User: The target is a Mor transcription activator domain-containing protein from Gammaproteobacteria.

Target sequence: MNIQTPAARSTDPIGSHLAADEINEDGSRHVQQALVAGYLEDAYKRGVIKRHRGVTSRELAAMYGEDRYMIARRLPELVTAKRAVQGPKEETRKCDISGRQCREWWPSERVMDLIDKGEA

Starting minibinder: MKERVLKKILKQARQMGFVIKYLAEKYPSAEKIIRKARRLYRRKVRKLRRAIRKGMSEKELEKLLSEFRQLKKSFVKTFEEFIEEEEKNQ

This is the structural model for those sequences.
């Protein structure tokens, strides 16, 4: 049995080649991950994200003037990297931007703990 | 207007700060590249603080915006080349 990474089984076979990173004007995938991680952290510091209320991807994109598709693509990658947490599938919230039920995102528990202690 | 240009500069500065912080934590092997970027970034931030305090001309602010954008672009290119080489050696 051949063990494949989940990314190789995406829904779009045309976009799954080895160099399938889509780099926009603001940088590579690594830099975009860093930006989105920073946005989540900053949103928590500002009190927009609370432990009981995260943000949707559209809300985060609107807050920081970013491309919503970039934000949406990077958030799952940050979850894999243990820098973000996505709310359970069945626990959605009405998004302030789209008006639709959307899952919420937070920085990781470790990041939120560090911010609460004044160490982040 | 000067206000619009200044807002763009502030966005670039904030973004670069987030990028440097995260990548320094996640990629200690890129320390030399990130240390250089942080030094250049801090110099640009000091220039920005002076611009806010003293009021630079619109032309000077446009130049500062271009410098921030170039710093980000150059860092991204250098960082990605480094990471690609690191991944080949694993």
């Amino acid at each position: 049995m051949n063990i494949q990474t989940p990314a190789a089984r995406s829904t779009d076979p045309i976009g799954s080649h080895l160099a399938a990173d889509e780099i926009n004007e603001d940088g590579s995938r690594h830099v975009q991950q860093a930006l989105v991680a920073g946005y989540l952290e900053d949103a928590y510091k500002r009190g927009v994200i609370k432990r009981h209320r995260g943000v949707t991807s559209r809300e985060l994109a609107a807050m920081y003037g970013e491309d919503r598709y970039m934000i949406a693509r990077r958030l799952p990658e940050l979850v894999t990297a243990k820098r973000a947490v996505q709310g359970p599938k069945e626990e959605t919230r009405k998004c302030d931007i789209s008006g639709r039920q959307c899952r919420e995102w937070w920085p990781s528990e470790r990041v939120m703990d560090l911010i609460d202690k004044g160490e982040a | 207007m000067k206000e619009r240009v200044l807002k763009k500069i502030l966005k670039q500065a904030r973004q670069m700060g987030f990028v440097i912080k995260y990548l320094a934590e996640k990629y200690p092997s890129a320390e030399k590249i990130i240390r250089k970027a942080r030094r250049l970034y801090r110099r640009k931030v000091r220039k920005l603080r002076r611009a806010i305090r003293k009021g630079m001309s619109e032309k000077e602010l446009e130049k500062l915006l271009s410098e921030f954008r170039q710093l980000k672009k150059s860092f991204v290119k250098t960082f990605e080349e480094f990471i690609e080489e690191e991944e080949k050696n694993q």

Expert: Every structure and outcome here is a prediction, with no binding measurements behind it.

User: What does the swap R69F do to the binder?

Expert: It is disfavored by the calculation. Neither arginine nor phenylalanine at this helix 3 position keeps a steady hold on the target, so the contacts don't explain the loss. The starting design stays.

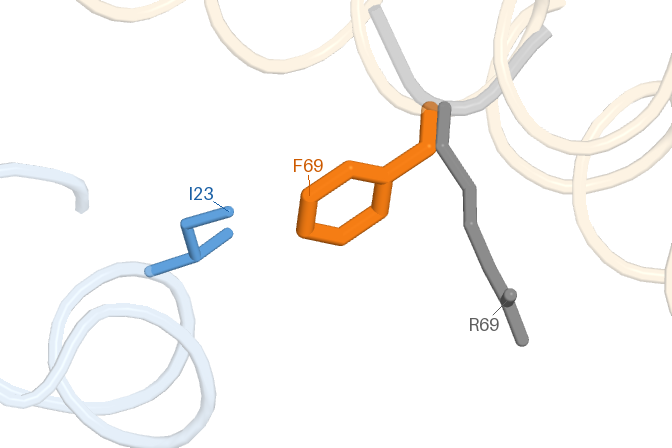
R69F near target I23, with the old side chain in gray, the new one in orange and the target in blue. The close-ups each come from a single predicted structure, whose polar contacts are dashed; the text follows the consensus of the predictions, so the two can differ.

User: What about V76A/E80D?

Expert: That is a large predicted loss. In helix 3, binder V76 packs against target V31, while E80 rests on target S28 and hydrogen-bonds to it. The variant cannot be placed reliably. Both side chains get shorter and may fall out of reach, but either swap could be responsible.

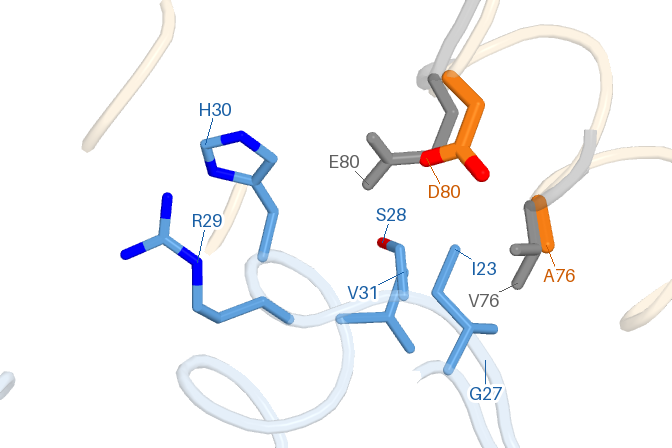
V76A/E80D laid onto the earlier pose, with target S28, H30 and V31.

User: And K11E/E80L?

Expert: Predicted binding is much weaker, with no dependable pose. Binder K11, in helix 1, donates a hydrogen bond to the backbone of target G65, which glutamate cannot do. Leucine likewise cannot replace E80's hydrogen bond to target S28. The two effects can't be separated.

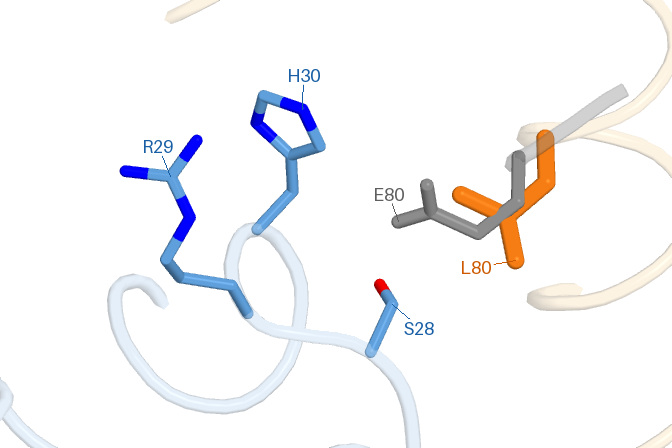
E80L laid onto the earlier pose, with target S28, R29 and H30.

User: How does F18H/K26Y fare?

Expert: The calculation strongly disfavors it and finds no convincing placement. Both swaps are in helix 1, where F18 lies against target G38, Y39 and D42, and K26 only grazes target Q33 and A81. Histidine, smaller and more polar, may cover that patch poorly, though K26Y could also contribute.

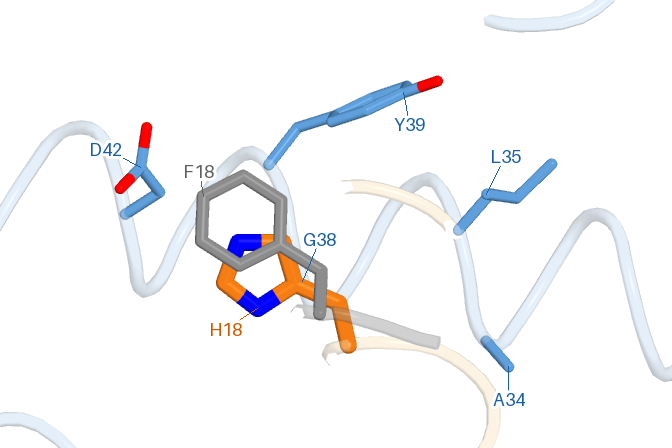
F18H with target G38, Y39 and D42.

User: What happens with K8A?

Expert: It brings a large predicted loss, and the pose becomes uncertain. Binder K8, in helix 1, has no lasting contact with the target, so the interface offers no explanation.

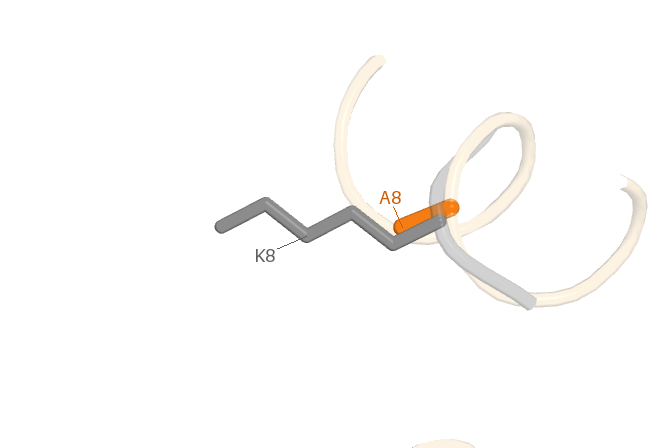
K8A laid onto the earlier pose, with no target residue close enough to draw.

User: And Y27N?

Expert: Predicted binding is far weaker. Binder Y27 sits in a loop and hydrogen-bonds to target H30, whereas the asparagine variant has no reliable pose. The ring's bulk or reach may matter, since asparagine can also form hydrogen bonds but is much shorter.

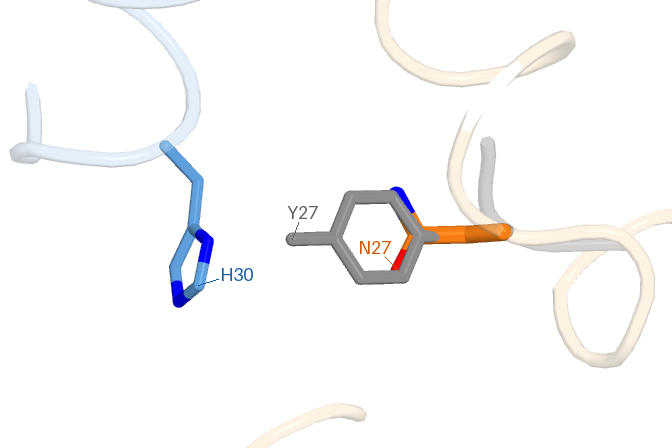
Y27N laid onto the earlier pose, with target H30.

User: What does F79Y/E80D do?

Expert: It is heavily disfavored by the calculation. In helix 3, F79 leans on target H30 and E80 bonds to target S28. With a hydroxyl added to one and the other shortened, no trustworthy pose emerges. Both trials containing E80D lose, but neither tests it alone.

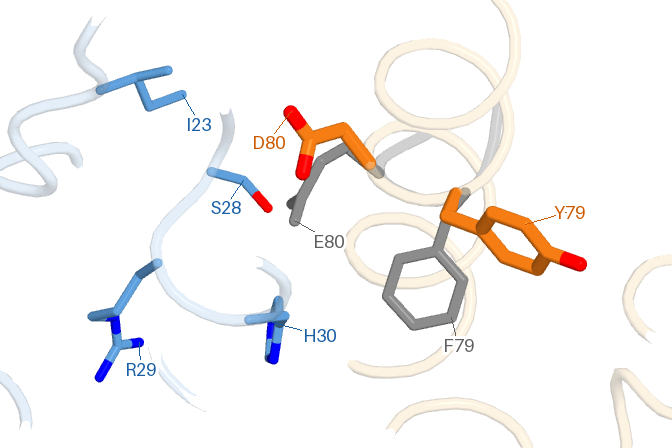
F79Y/E80D laid onto the earlier pose, with target S28, R29 and H30.

User: How about F18L/L23Q?

Expert: The predicted loss is large, and the binder's position is unresolved. Helix 1 gives up the ring covering target G38, Y39 and D42, while the leucine against target A34 turns polar. Either could weaken the hydrophobic packing.

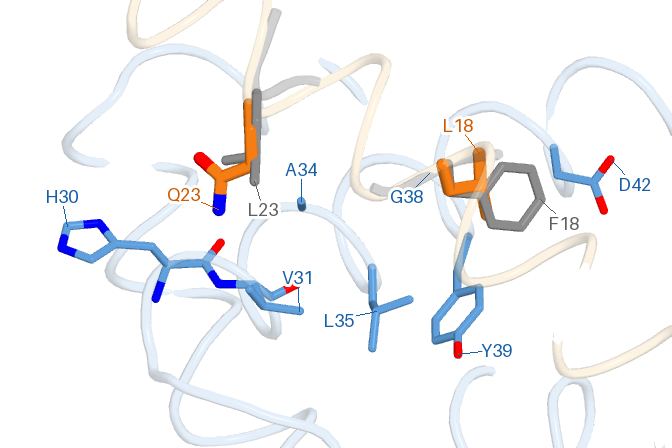
F18L/L23Q laid onto the earlier pose, with target A34, G38, Y39 and D42.

User: And L23F?

Expert: This is a predicted gain, and the variant becomes the best design so far. The contacts don't account for it. Binder L23 packs against target A34, yet F23 has no steady partner. Binder V19 also loosens from target V31 and L35, and binder Y27 loses its hydrogen bond to target H30.

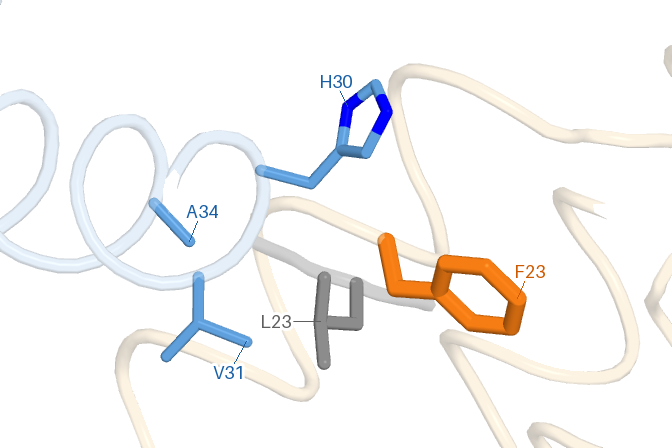
L23F with target H30, V31 and A34.

User: What does R14M/V19I do on top of that?

Expert: Predicted binding is stronger, so both swaps join L23F in the best design so far. In helix 1, R14 forms a salt bridge with target D42 but also sits near the like charge of target R46. The neutral M14 packs against target Y64 instead. V19 only brushes target V31, A34 and L35, while the larger I19 nestles against V31 and L35. Less repulsion and fuller packing are plausible reasons, but the pose also shifts and neither swap can be credited alone.

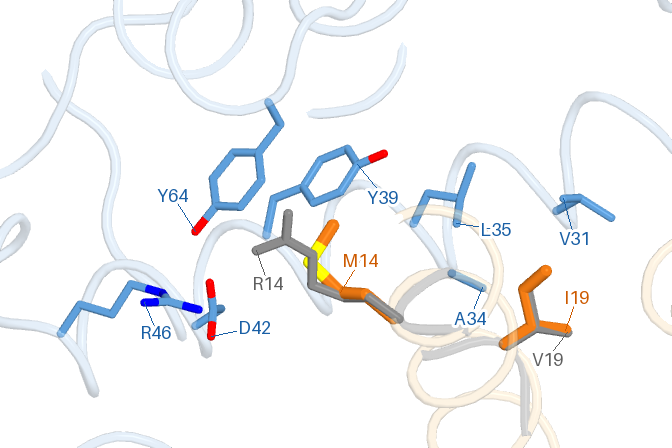
R14M/V19I with target V31, L35, D42, R46 and Y64.

User: What about E25K?

Expert: The calculation strongly disfavors it. Binder E25, in helix 1, makes a salt bridge with target R83. Lysine forfeits that and lands near target R110, another positive charge. Trading attraction for repulsion probably explains the loss.

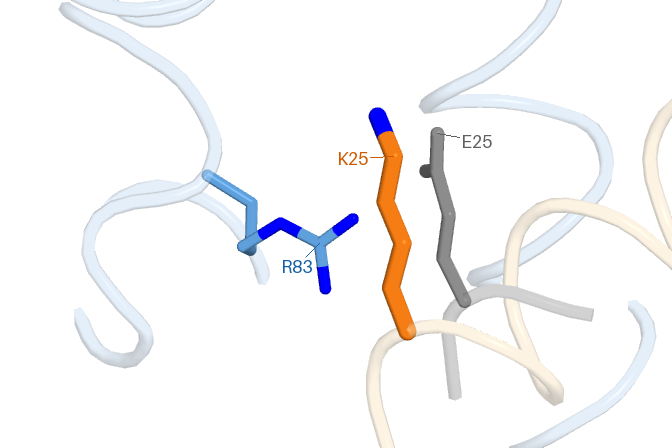
E25K with target R83.

User: How does Y27F compare with the best design so far?

Expert: Predicted binding is about the same, and the swap is not kept. In this design, binder Y27 only skims target H30. F27 has no steady contact, while binder K26 picks up a hydrogen bond to H30. The hydroxyl seems dispensable here. Alongside Y27N, this hints that the ring matters more, though the two trials start from different designs.

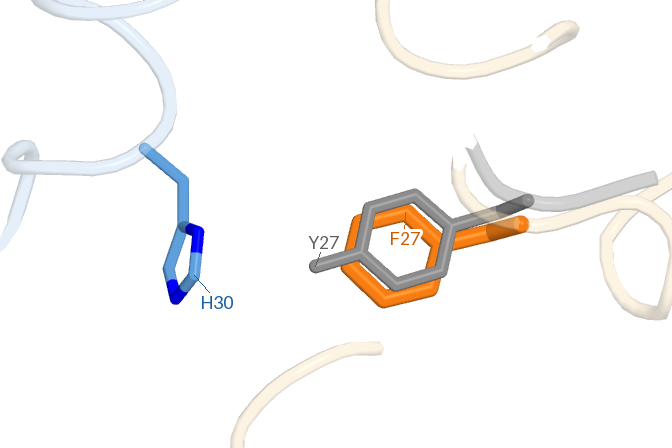
Y27F with target H30.

User: And K11P/E87M?

Expert: That gives a large predicted loss, with no credible pose. Binder K11 now hydrogen-bonds to the backbone of target Y64, while E87, in helix 3, hardly reaches target H30. Proline removes the lysine's bond and may distort helix 1, although a role for E87M can't be excluded.

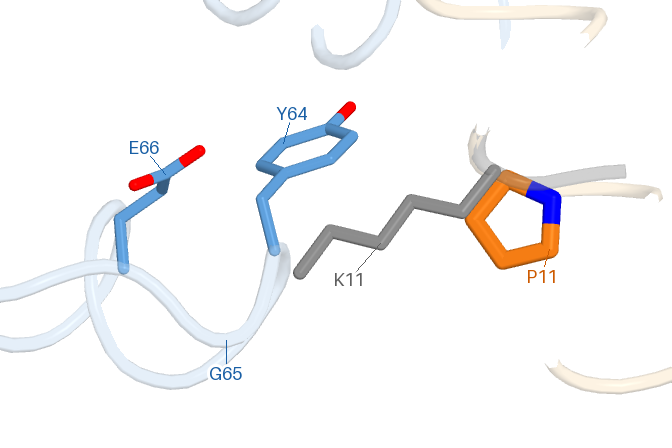
K11P laid onto the earlier pose, with target Y64, G65 and E66.

User: What happens with V76A/E80R?

Expert: Predicted binding is much weaker, and the pose moves. Binder V76 packs against target V31, which A76 scarcely touches. Binder E80 now rests on target I23, whereas R80 makes only glancing contact with target E25, D26 and S28, forming no salt bridge with those acids. Helix 3 appears to lose its seating, through either swap or both.

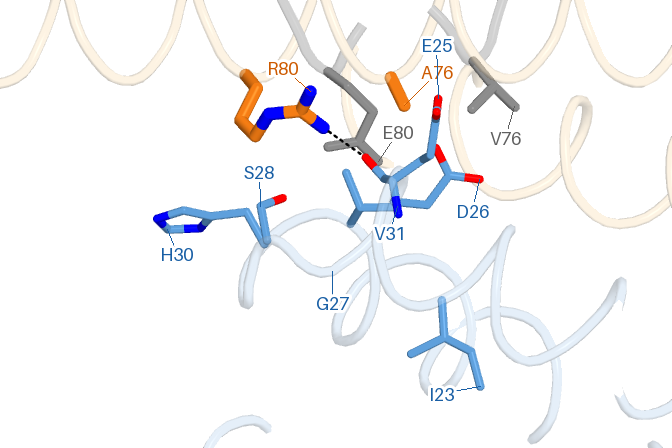
V76A/E80R with target I23, E25, D26, S28 and V31.

User: What about E80F?

Expert: It is strongly disfavored by the calculation. Binder E80 lies against target I23, and although phenylalanine might seem a natural partner for isoleucine, the variant cannot be placed with confidence. This trial isolates position 80. With aspartate, leucine and arginine also appearing only in losing variants, the site may need glutamate's combination of length and charge.

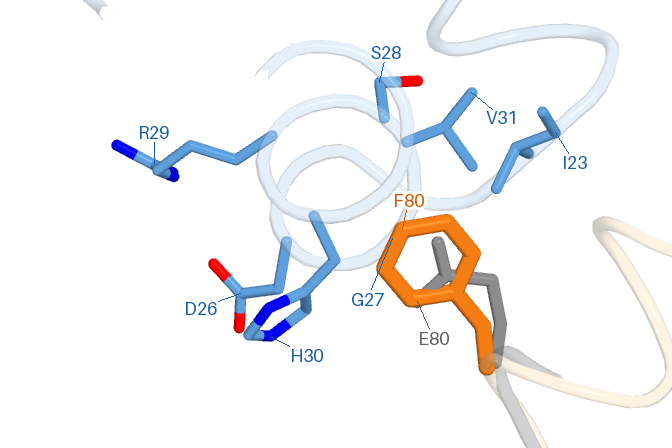
E80F laid onto the earlier pose, with target I23, D26 and S28.

User: And F18L by itself?

Expert: It is a predicted loss. Leucine keeps F18's packing against target G38 and Y39 but no longer reaches target D42. Binder M14 gains contact with target Y39 and D42, and binder K11 bonds to the backbone of target G65, without making up the difference. A broad, nonpolar ring probably suits the flat surface at the glycine, which also fits the loss in the histidine variant.

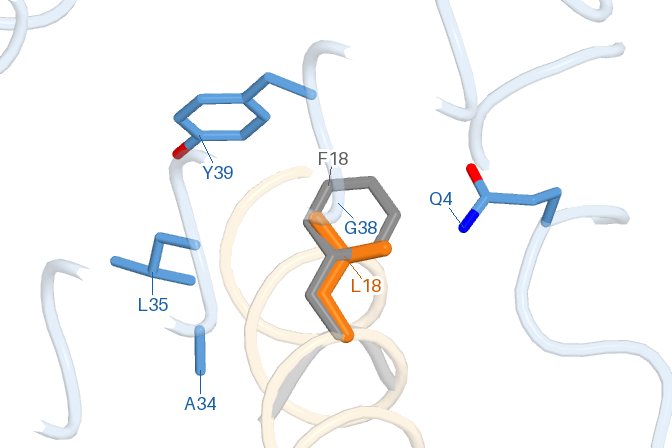
F18L with target L35, G38 and Y39, the old binder laid onto the new pose.

User: Which design comes out best overall, and what does this target want?

Expert: The best carries R14M/V19I/L23F. Its predicted binding is far stronger than the starting design's, and its interface is modelled with confidence.

Final sequence: MKERVLKKILKQAMQMGFIIKYFAEKYPSAEKIIRKARRLYRRKVRKLRRAIRKGMSEKELEKLLSEFRQLKKSFVKTFEEFIEEEEKNQ

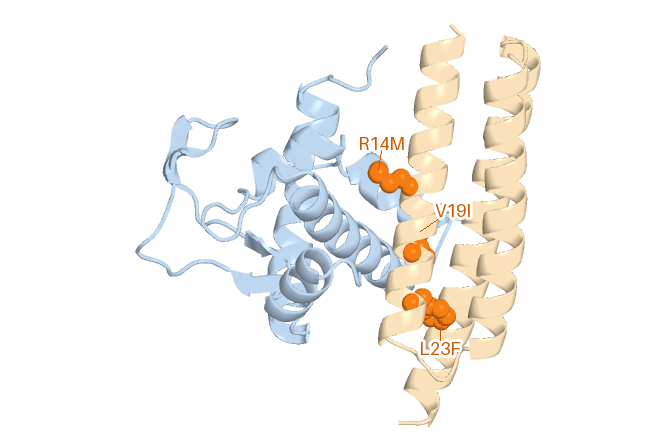
The final complex, with the target in pale blue, the binder in pale orange and the R14M/V19I/L23F side chains as orange spheres.

The predictions favor a hydrophobic face on binder helix 1: phenylalanine at 18 over target G38, Y39 and D42, and, supported only as a pair, methionine at 14 against target Y64 and isoleucine at 19 against target V31 and L35. They also favor phenylalanine at 23, for reasons the contacts don't reveal.

Polar partners flank this face. Binder position 25 wants an acid for target R83, and K11 donates a hydrogen bond to the target backbone at Y64. Other contacts go untested: binder Q15 hydrogen-bonds to target Y39 and E66, binder K21 pairs with target E41, and binder Y22 packs against target Q33, A34, A37, L78 and R83. From binder helix 3, V76, E80 and I83 rest on target V31, I23 and H30, respectively.

On these predictions, avoid a positive charge at binder position 25, smaller side chains at 18 and 27, and replacing E80. Be cautious about changing K11 or shrinking V76, though neither is tested alone. Binder K8 and R69 are also best kept, despite having no steady contact with the target.